A tryptophan on one helix of an acylphosphatase from Actinomycetota sits at the heart of the site where this antibody Fv is modelled. Around it lie a glutamate on the same helix, a second helix, a loop rich in proline and glycine, and a strand bearing charged side chains.

Target sequence: MRRVGVVVRGTVQGVGYRFSLRVVAERAGVSGWVRNRADGSVEAELQGAPSAVDTVLAWMAEGPPGARVDSRDVTDLQPEGTQGFEVR

Starting Fv: VH: EVQLVQSGAEVKKPGSSVKVSCKASGGSFSKSTISWVRQAPGQGLEWMGGILPGIDMANYAQKFQGRVTITADESTSTAYMELSSLRSEDTAVYYCARKILGNLKKDFPSWGQGTLVTVSS VL: NFMLTQPHSVSESPGKTVTISCTRSSGSIGSDYVYWYQQRPGSAPTTVIYRNDKRPSGVPDRFSGSIDSSSNSASLTISGLKTEDEADYYCQSKGDILFLRVFGGGTKLTVL

The two are predicted to dock like this:
């Protein structure tokens, strides 16, 4: 189990980023959540198998159509008992 | 060093299928998007579909939906494109292109050498 | 669901400057990064510009990219033209579904 916090910055709000991340995370078997922040960034927490989390993180640098990702900050977190992927 | 090596040229009859391989070296295969792009003689580049192997998620251009299947084998770092019900207008060079995700300083694809597929009756 | 339109051909003399346009038909050119590829006859494409205006290592600084929101277009500019620059050039952007890539129709650059 690996858990991470991640913040992506750029043109990442208003482009379907959160919903696309849910699709990708669910396909990968990754649990957690995603939200828009007031500063225009998108914040998420991801938890799952290390290889699955790495794949979702890599995709987050690409983003959906209409997104431009300028930076991605990743923080390791302690695993916890979470299920499913929530858009907040 | 990121390199993509594709399978060799093929000559096919109309109505048959072709499966082109693309072996990637260097970098993480599971964290790459692999695109398949074709180019008919004297024509431009045409995107056919793509895959993210780490989650086995593929999408296709509508023009090819139902005729193309893109797959990946992580154990061999190889992507495949299979095009069925071949016609003469499918004669083209087929390229794979790989972009390793997560490195914003190298956020651009590398291209395979291309595979000529000739469909002739 | 948009198109990227490029001129079919451009030509210019060695040492001069050429600009190749890439106009987006709907939606903003600035909503996605634009890439530029060079393709010499018989060869695979190679990237000369990524993320609108950045050059991969090994690409000469006489290649530059720009975005013009008012004309809804991207441009590839090649200064100090050399005969080796004679090639086809394609712009590319993300499309409207995951993994989709939209290519411009390509521009043949002739260096006379």
């Amino acid at each position: 189990m690996r858990r991470v916090g991640v913040v992506v910055r750029g043109t990442v709000q208003g482009v379907g980023y959160r919903f696309s991340l849910r699709v990708v995370a669910e396909r990968a078997g990754v649990s957690g959540w995603v939200r828009n922040r007031a500063d225009g960034s998108v914040e998420a927490e991801l938890q799952g198998a290390p290889s699955a989390v790495d794949t979702v993180l890599a995709w987050m640098a690409e983003g959906p159509p209409g997104a431009r990702v300028d930076s991605r900050d990743v923080t390791d977190l302690q695993p916890e008992g979470t299920q499913g992927f929530e858009v907040r | 060093e990121v390199q993509l090596v594709q399978s060799g040229a093929e000559v096919k009859k109309p109505g048959s299928s072709v499966k082109v391989s693309c072996k990637a070296s260097g970098g993480s295969f599971s964290k790459s998007t692999i695109s398949w792009v074709r180019q008919a003689p004297g024509q431009g580049l045409e995107w056919m579909g793509g895959i993210l192997p780490g989650i086995d998620m593929a999408n296709y251009a509508q023009k090819f939906q139902g005729r193309v299947t893109i797959t990946a084998d992580e154990s061999t770092s190889t992507a495949y494109m299979e095009l069925s019900s071949l016609r003469s207008e499918d004669t083209a060079v087929y390229y794979c292109a790989r972009k390793i995700l997560g490195n914003l300083k190298k956020d651009f694809p590398s291209w395979g050498q291309g595979t000529l597929v000739t469909v002739s009756s | 669901n948009f198109m990227l339109t490029q001129p079919h051909s451009v030509s210019e003399s060695p040492g001069k400057t050429v600009t190749i346009s890439c106009t987006r038909s709907s939606g903003s050119i600035g909503s996605d990064y634009v890439y530029w590829y060079q393709q010499r006859p018989g060869s695979a494409p190679t990237t000369v510009i990524y993320r609108n205006d950045k050059r991969p290592s090994g690409v000469p600084d006489r290649f530059s990219g720009s975005i013009d929101s008012s004309s809804n277009s991207a441009s590839l500019t090649i200064s100090g033209l050399k005969t080796e620059d004679e090639a086809d050039y394609y712009c590319q952007s993300k499309g409207d579904i995951l993994f989709l890539r939209v290519f411009g129709g390509g521009t043949k650059l002739t260096v006379l």

All structures and outcomes here are computed, not measured, with each effect judged by comparing predicted interfaces. Antibody residues are marked HC (heavy chain) or LC (light chain), and unmarked residues belong to the target. Numbering is sequential along each chain.

At the start, the heavy chain covers the helices and the light chain follows the loop and strand. They meet at Trp59 and Glu62. Each candidate makes one substitution in the current lead, initially the starting Fv.

## Candidate 1: LC D96M

LC Asp96, in CDR-L3, only grazes Pro65. With methionine there, the candidate matches the current lead in silico and is set aside. The contact stays marginal, which suggests that neither charge nor hydrophobicity matters much here.

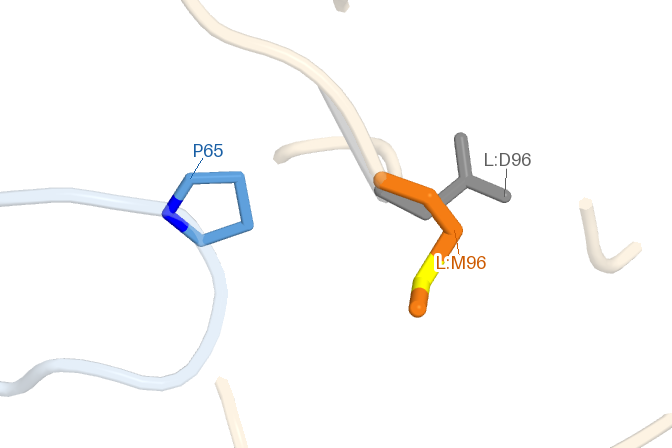
LC D96M beside Pro65, with the old side chain gray, the new one orange and the target blue. Dashes in these pictures mark polar contacts in a single prediction; only those that persist from model to model count as bonds in the text.

## Candidate 2: LC L98M

LC Leu98, also in CDR-L3, rests against Trp59 and Pro64. The methionine version outperforms in silico and becomes the current lead.

Methionine keeps Trp59 but loses Pro64 in this model, while HC Ile55 loses Thr55 and HC Leu101 loses Trp59. The contacts therefore do not explain the gain, though a flexible, unbranched side chain may fit the indole ring more comfortably.

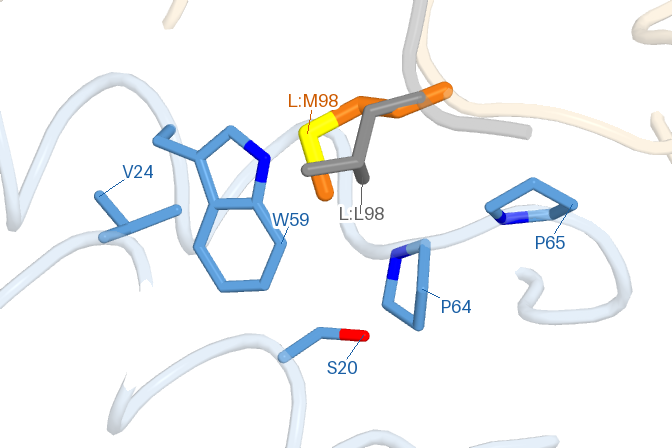
LC L98M with target residues Ser20, Val24, Trp59, Pro64 and Pro65.

## Candidate 3: HC I55H

HC Ile55, in CDR-H2, nestles against Val24, Arg27 and Ala28, and its backbone hydrogen-bonds to Arg27. Histidine underperforms in silico by a wide margin, so isoleucine stays.

The imidazole touches and hydrogen-bonds to Thr55, but the contacts with the Arg27 helix disappear. LC Arg51 also loses its bond to the Val69 backbone. A polar ring probably suits this largely aliphatic patch poorly, and the new hydrogen bond does not seem to compensate.

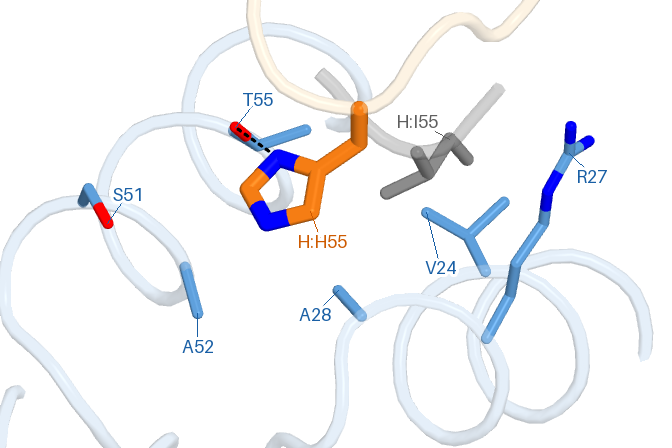
HC I55H with target residues including Val24, Arg27, Ala28 and Thr55.

## Candidate 4: HC D56T

HC Asp56, next along CDR-H2, hydrogen-bonds to Arg27 through its backbone. Threonine performs about the same in silico and is not kept. That bond survives, although the one from HC Ile55 is lost. A main-chain interaction plausibly depends little on the side chain.

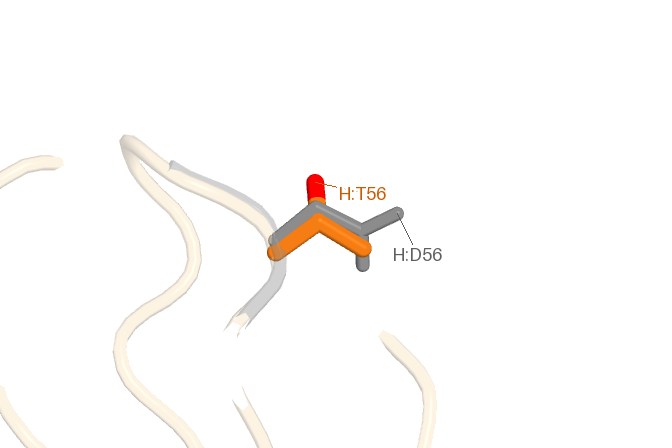
HC D56T, with no target residue near enough to be drawn.

## Candidate 5: HC K31T

In CDR-H1, HC Lys31 lies against Asp54 and Ala58. Replacing it with threonine gives a candidate that outperforms in silico and takes over as the current lead.

Threonine touches the same residues, and HC Ile55 regains Thr55. Lysine forms no salt bridge with Asp54 in the model, so a short, branched side chain may offer similar packing with less flexibility to give up.

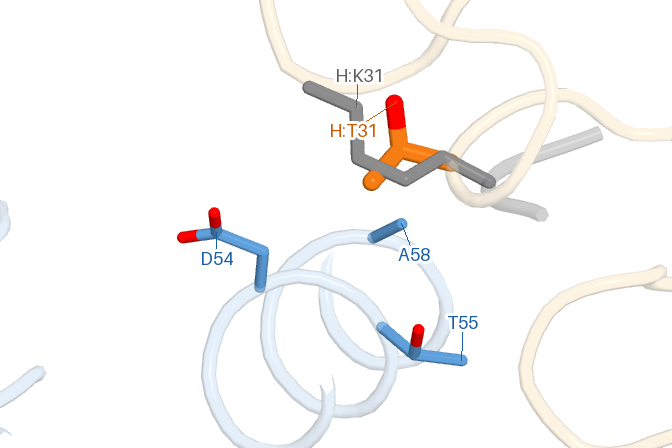
HC K31T with target residues Asp54, Thr55 and Ala58.

## Candidate 6: LC I97M

LC Ile97, in CDR-L3, brushes Pro65. Methionine makes no appreciable difference in silico, and the current lead stands. The longer side chain makes equally faint contact, so its extra reach apparently goes unused.

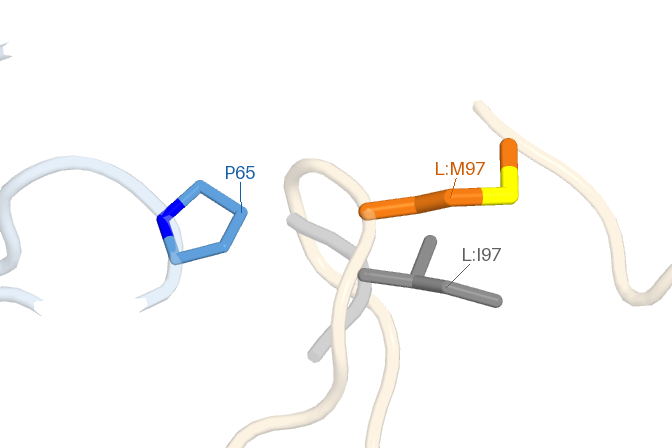
LC I97M beside target Pro65.

## Candidate 7: HC L52H

HC Leu52, in CDR-H2, sits against Thr55 and Trp59. The histidine candidate underperforms in silico and is dropped.

Histidine retains Trp59 but loses Thr55, and HC Ile55 trades Ala28 and Thr55 for Val24. A flat, polar ring likely fills this space less well than leucine and unsettles the neighbouring packing.

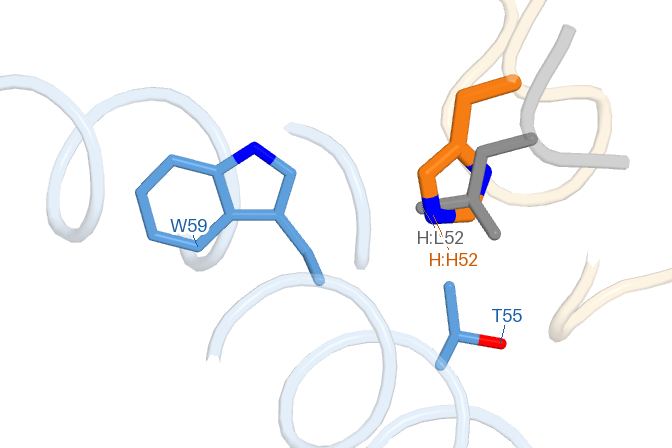
HC L52H with target residues Thr55 and Trp59.

## Candidate 8: HC S30H

HC Ser30, in CDR-H1, makes glancing contact with Thr55. In silico, histidine comes out level with the current lead and is not adopted. It reaches Ser51, but this peripheral contact is probably too exposed to add much.

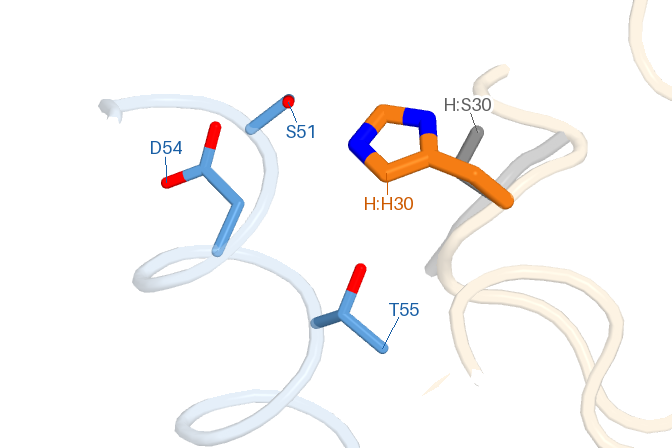
HC S30H with target residues Ser51, Asp54 and Thr55.

## Candidate 9: HC L101E

HC Leu101, in CDR-H3, leans on Ala58 and Glu62. Glutamate neither outperforms nor underperforms it in silico, so leucine remains.

The new side chain still meets Ala58 but brings a negative charge close to Glu62. The contacts do not explain why this is tolerated, although nearby positive residues might offset the repulsion.

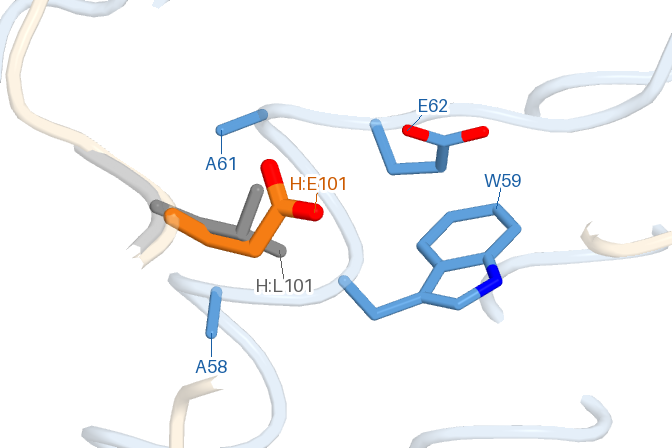
HC L101E with target residues Ala58, Trp59, Ala61 and Glu62.

## Candidate 10: HC T33L

HC Thr33, in CDR-H1, has no consistent contact with the target. Leucine outperforms it in silico, and the substitution joins the current lead.

Leucine itself only skims Glu62, but LC Phe99 now packs against that residue, while HC Leu104 loses Ser71. The benefit may be indirect, with a larger hydrophobic side chain helping to position the neighbouring loops.

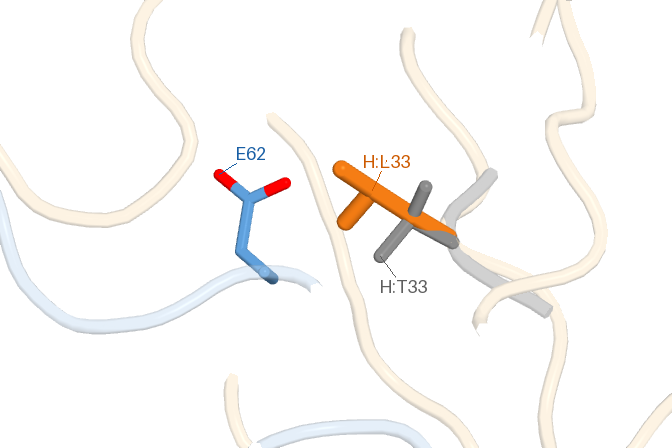
HC T33L beside target Glu62.

## Candidate 11: HC M57L

HC Met57, in CDR-H2, covers Val24 and Arg27. The leucine candidate is on a par with the current lead in silico and goes no further. It keeps Arg27 and gives up Val24, suggesting that reaching Val24 from here is dispensable.

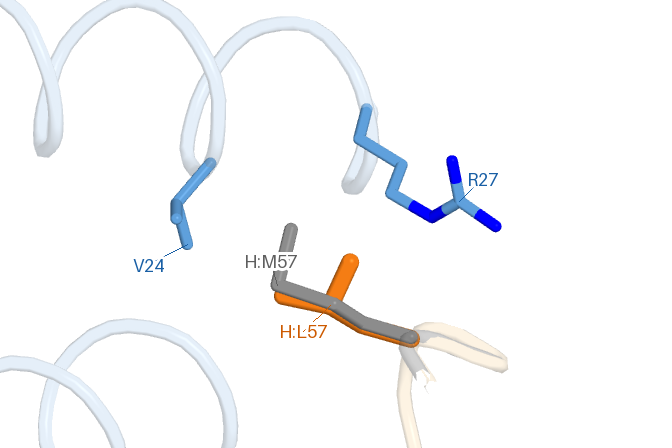
HC M57L with target residues Val24 and Arg27.

## Candidate 12: LC G30I

The backbone of LC Gly30, in CDR-L1, hydrogen-bonds to Arg68. Isoleucine leaves performance in silico essentially unchanged, and glycine is retained. The bond persists, and the added bulk seems to be accommodated without finding anything to pack against.

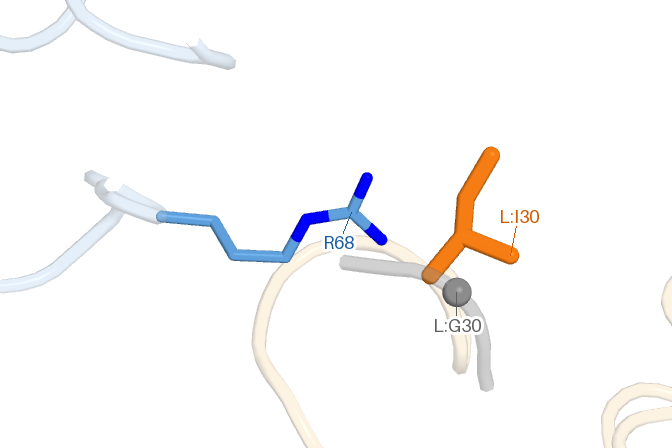
LC G30I beside target Arg68.

## Candidate 13: LC I97S

Serine now replaces LC Ile97, which lightly touches Pro65. The result in silico is a near tie, leaving the current lead in place.

Serine grazes Pro65 too. Elsewhere, HC Ile55 loses its packing with Arg27, and LC Met98 loses Trp59 and Pro64, with no evident cost. Since methionine and serine are both tolerated, this side chain probably contributes little.

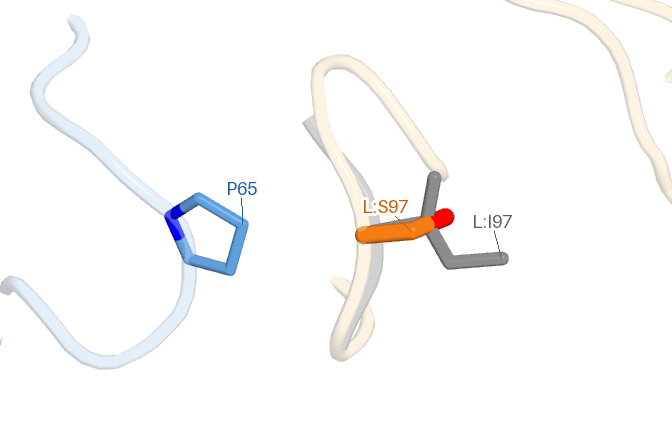
LC I97S beside target Pro65.

## Candidate 14: LC N52T

LC Asn52, in CDR-L2, just reaches Arg68. Threonine performs comparably in silico and is not carried forward. It has no stable target contact, implying that the original one matters little.

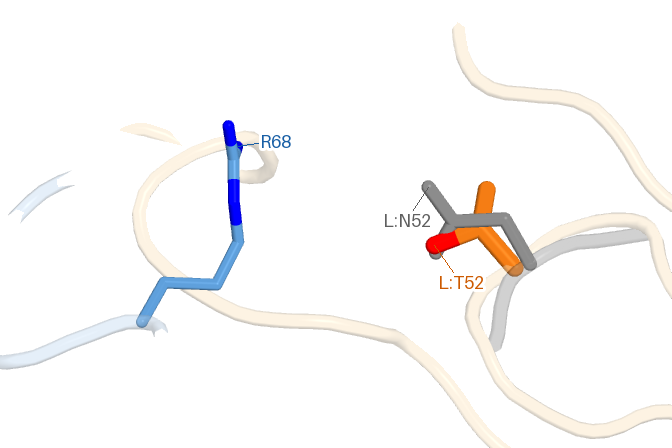
LC N52T with target Arg68.

## Candidate 15: HC S30T

Threonine adds a methyl group to HC Ser30, at the fringe of Thr55. This candidate matches the current lead in silico, so serine stays. The contact remains slight, and together with the histidine result this points to a permissive rim position.

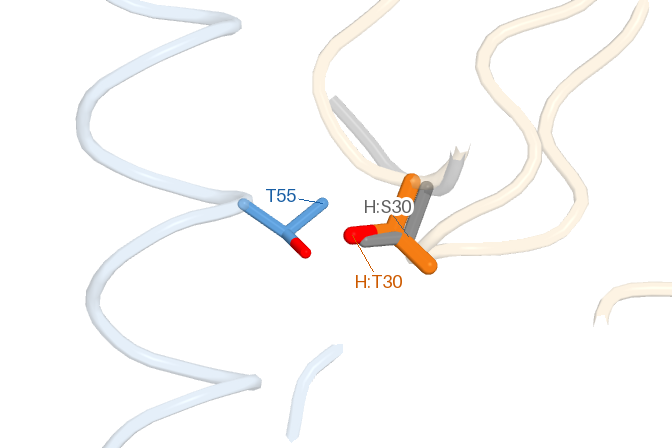
HC S30T beside target Thr55.

## Candidate 16: LC D32S

In the current lead, LC Asp32 of CDR-L1 lightly touches Ala67 and Arg68. Serine brings no clear change in silico and is left out. It brushes only Arg68, while LC Lys94 gains a hydrogen bond to the Gly63 backbone and packing with Pro65. The negative charge appears unnecessary, even near an arginine.

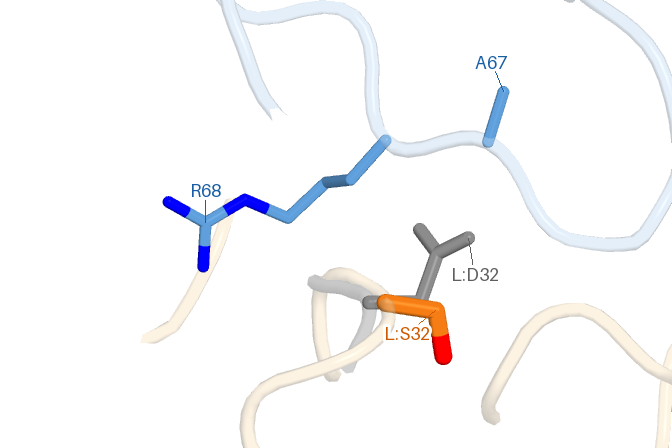
LC D32S with target residues Ala67 and Arg68.

## The resulting design

The best design overall is candidate 10, which combines LC L98M, HC K31T and HC T33L. It far outperforms the starting Fv in silico, and its interface is predicted with confidence.

Final Fv: VH: EVQLVQSGAEVKKPGSSVKVSCKASGGSFSTSLISWVRQAPGQGLEWMGGILPGIDMANYAQKFQGRVTITADESTSTAYMELSSLRSEDTAVYYCARKILGNLKKDFPSWGQGTLVTVSS VL: NFMLTQPHSVSESPGKTVTISCTRSSGSIGSDYVYWYQQRPGSAPTTVIYRNDKRPSGVPDRFSGSIDSSSNSASLTISGLKTEDEADYYCQSKGDIMFLRVFGGGTKLTVL

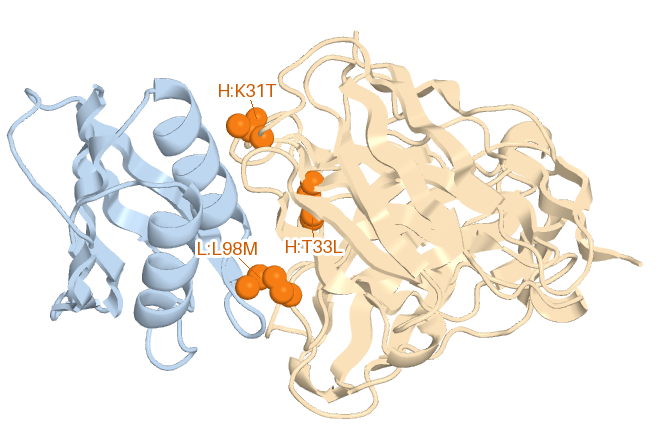
The final complex, with the target pale blue, the Fv pale orange and the side chains that differ from the start as orange spheres.

## What this target wants

The predictions favor hydrophobic packing around Trp59, supplied by HC Leu52, LC Phe99 and a flexible LC Met98, which also reaches Pro64 and Pro65 in the final model. Across the helices, they favor an aliphatic HC Ile55 against Arg27, Ala28 and Thr55, and a compact HC Thr31 against Asp54 and Ala58. Near Glu62, leucine is preferred to threonine at HC position 33.

Polar contacts complete the modelled interface. LC Arg101 forms a salt bridge with Glu62, LC Lys94 bonds to the backbone of Glu62, Pro64 and Ala67, and LC Tyr33 and LC Arg51 bond to Asp70. These residues are never varied, so their importance is inferred from the structure alone.

The predictions argue against histidine at HC position 52 and especially at HC position 55, where aliphatic packing is best preserved. HC positions 57 and 101 tolerate the alternatives tried. Substitutions at the rim, or where the antibody bonds through its backbone, bring little predicted gain.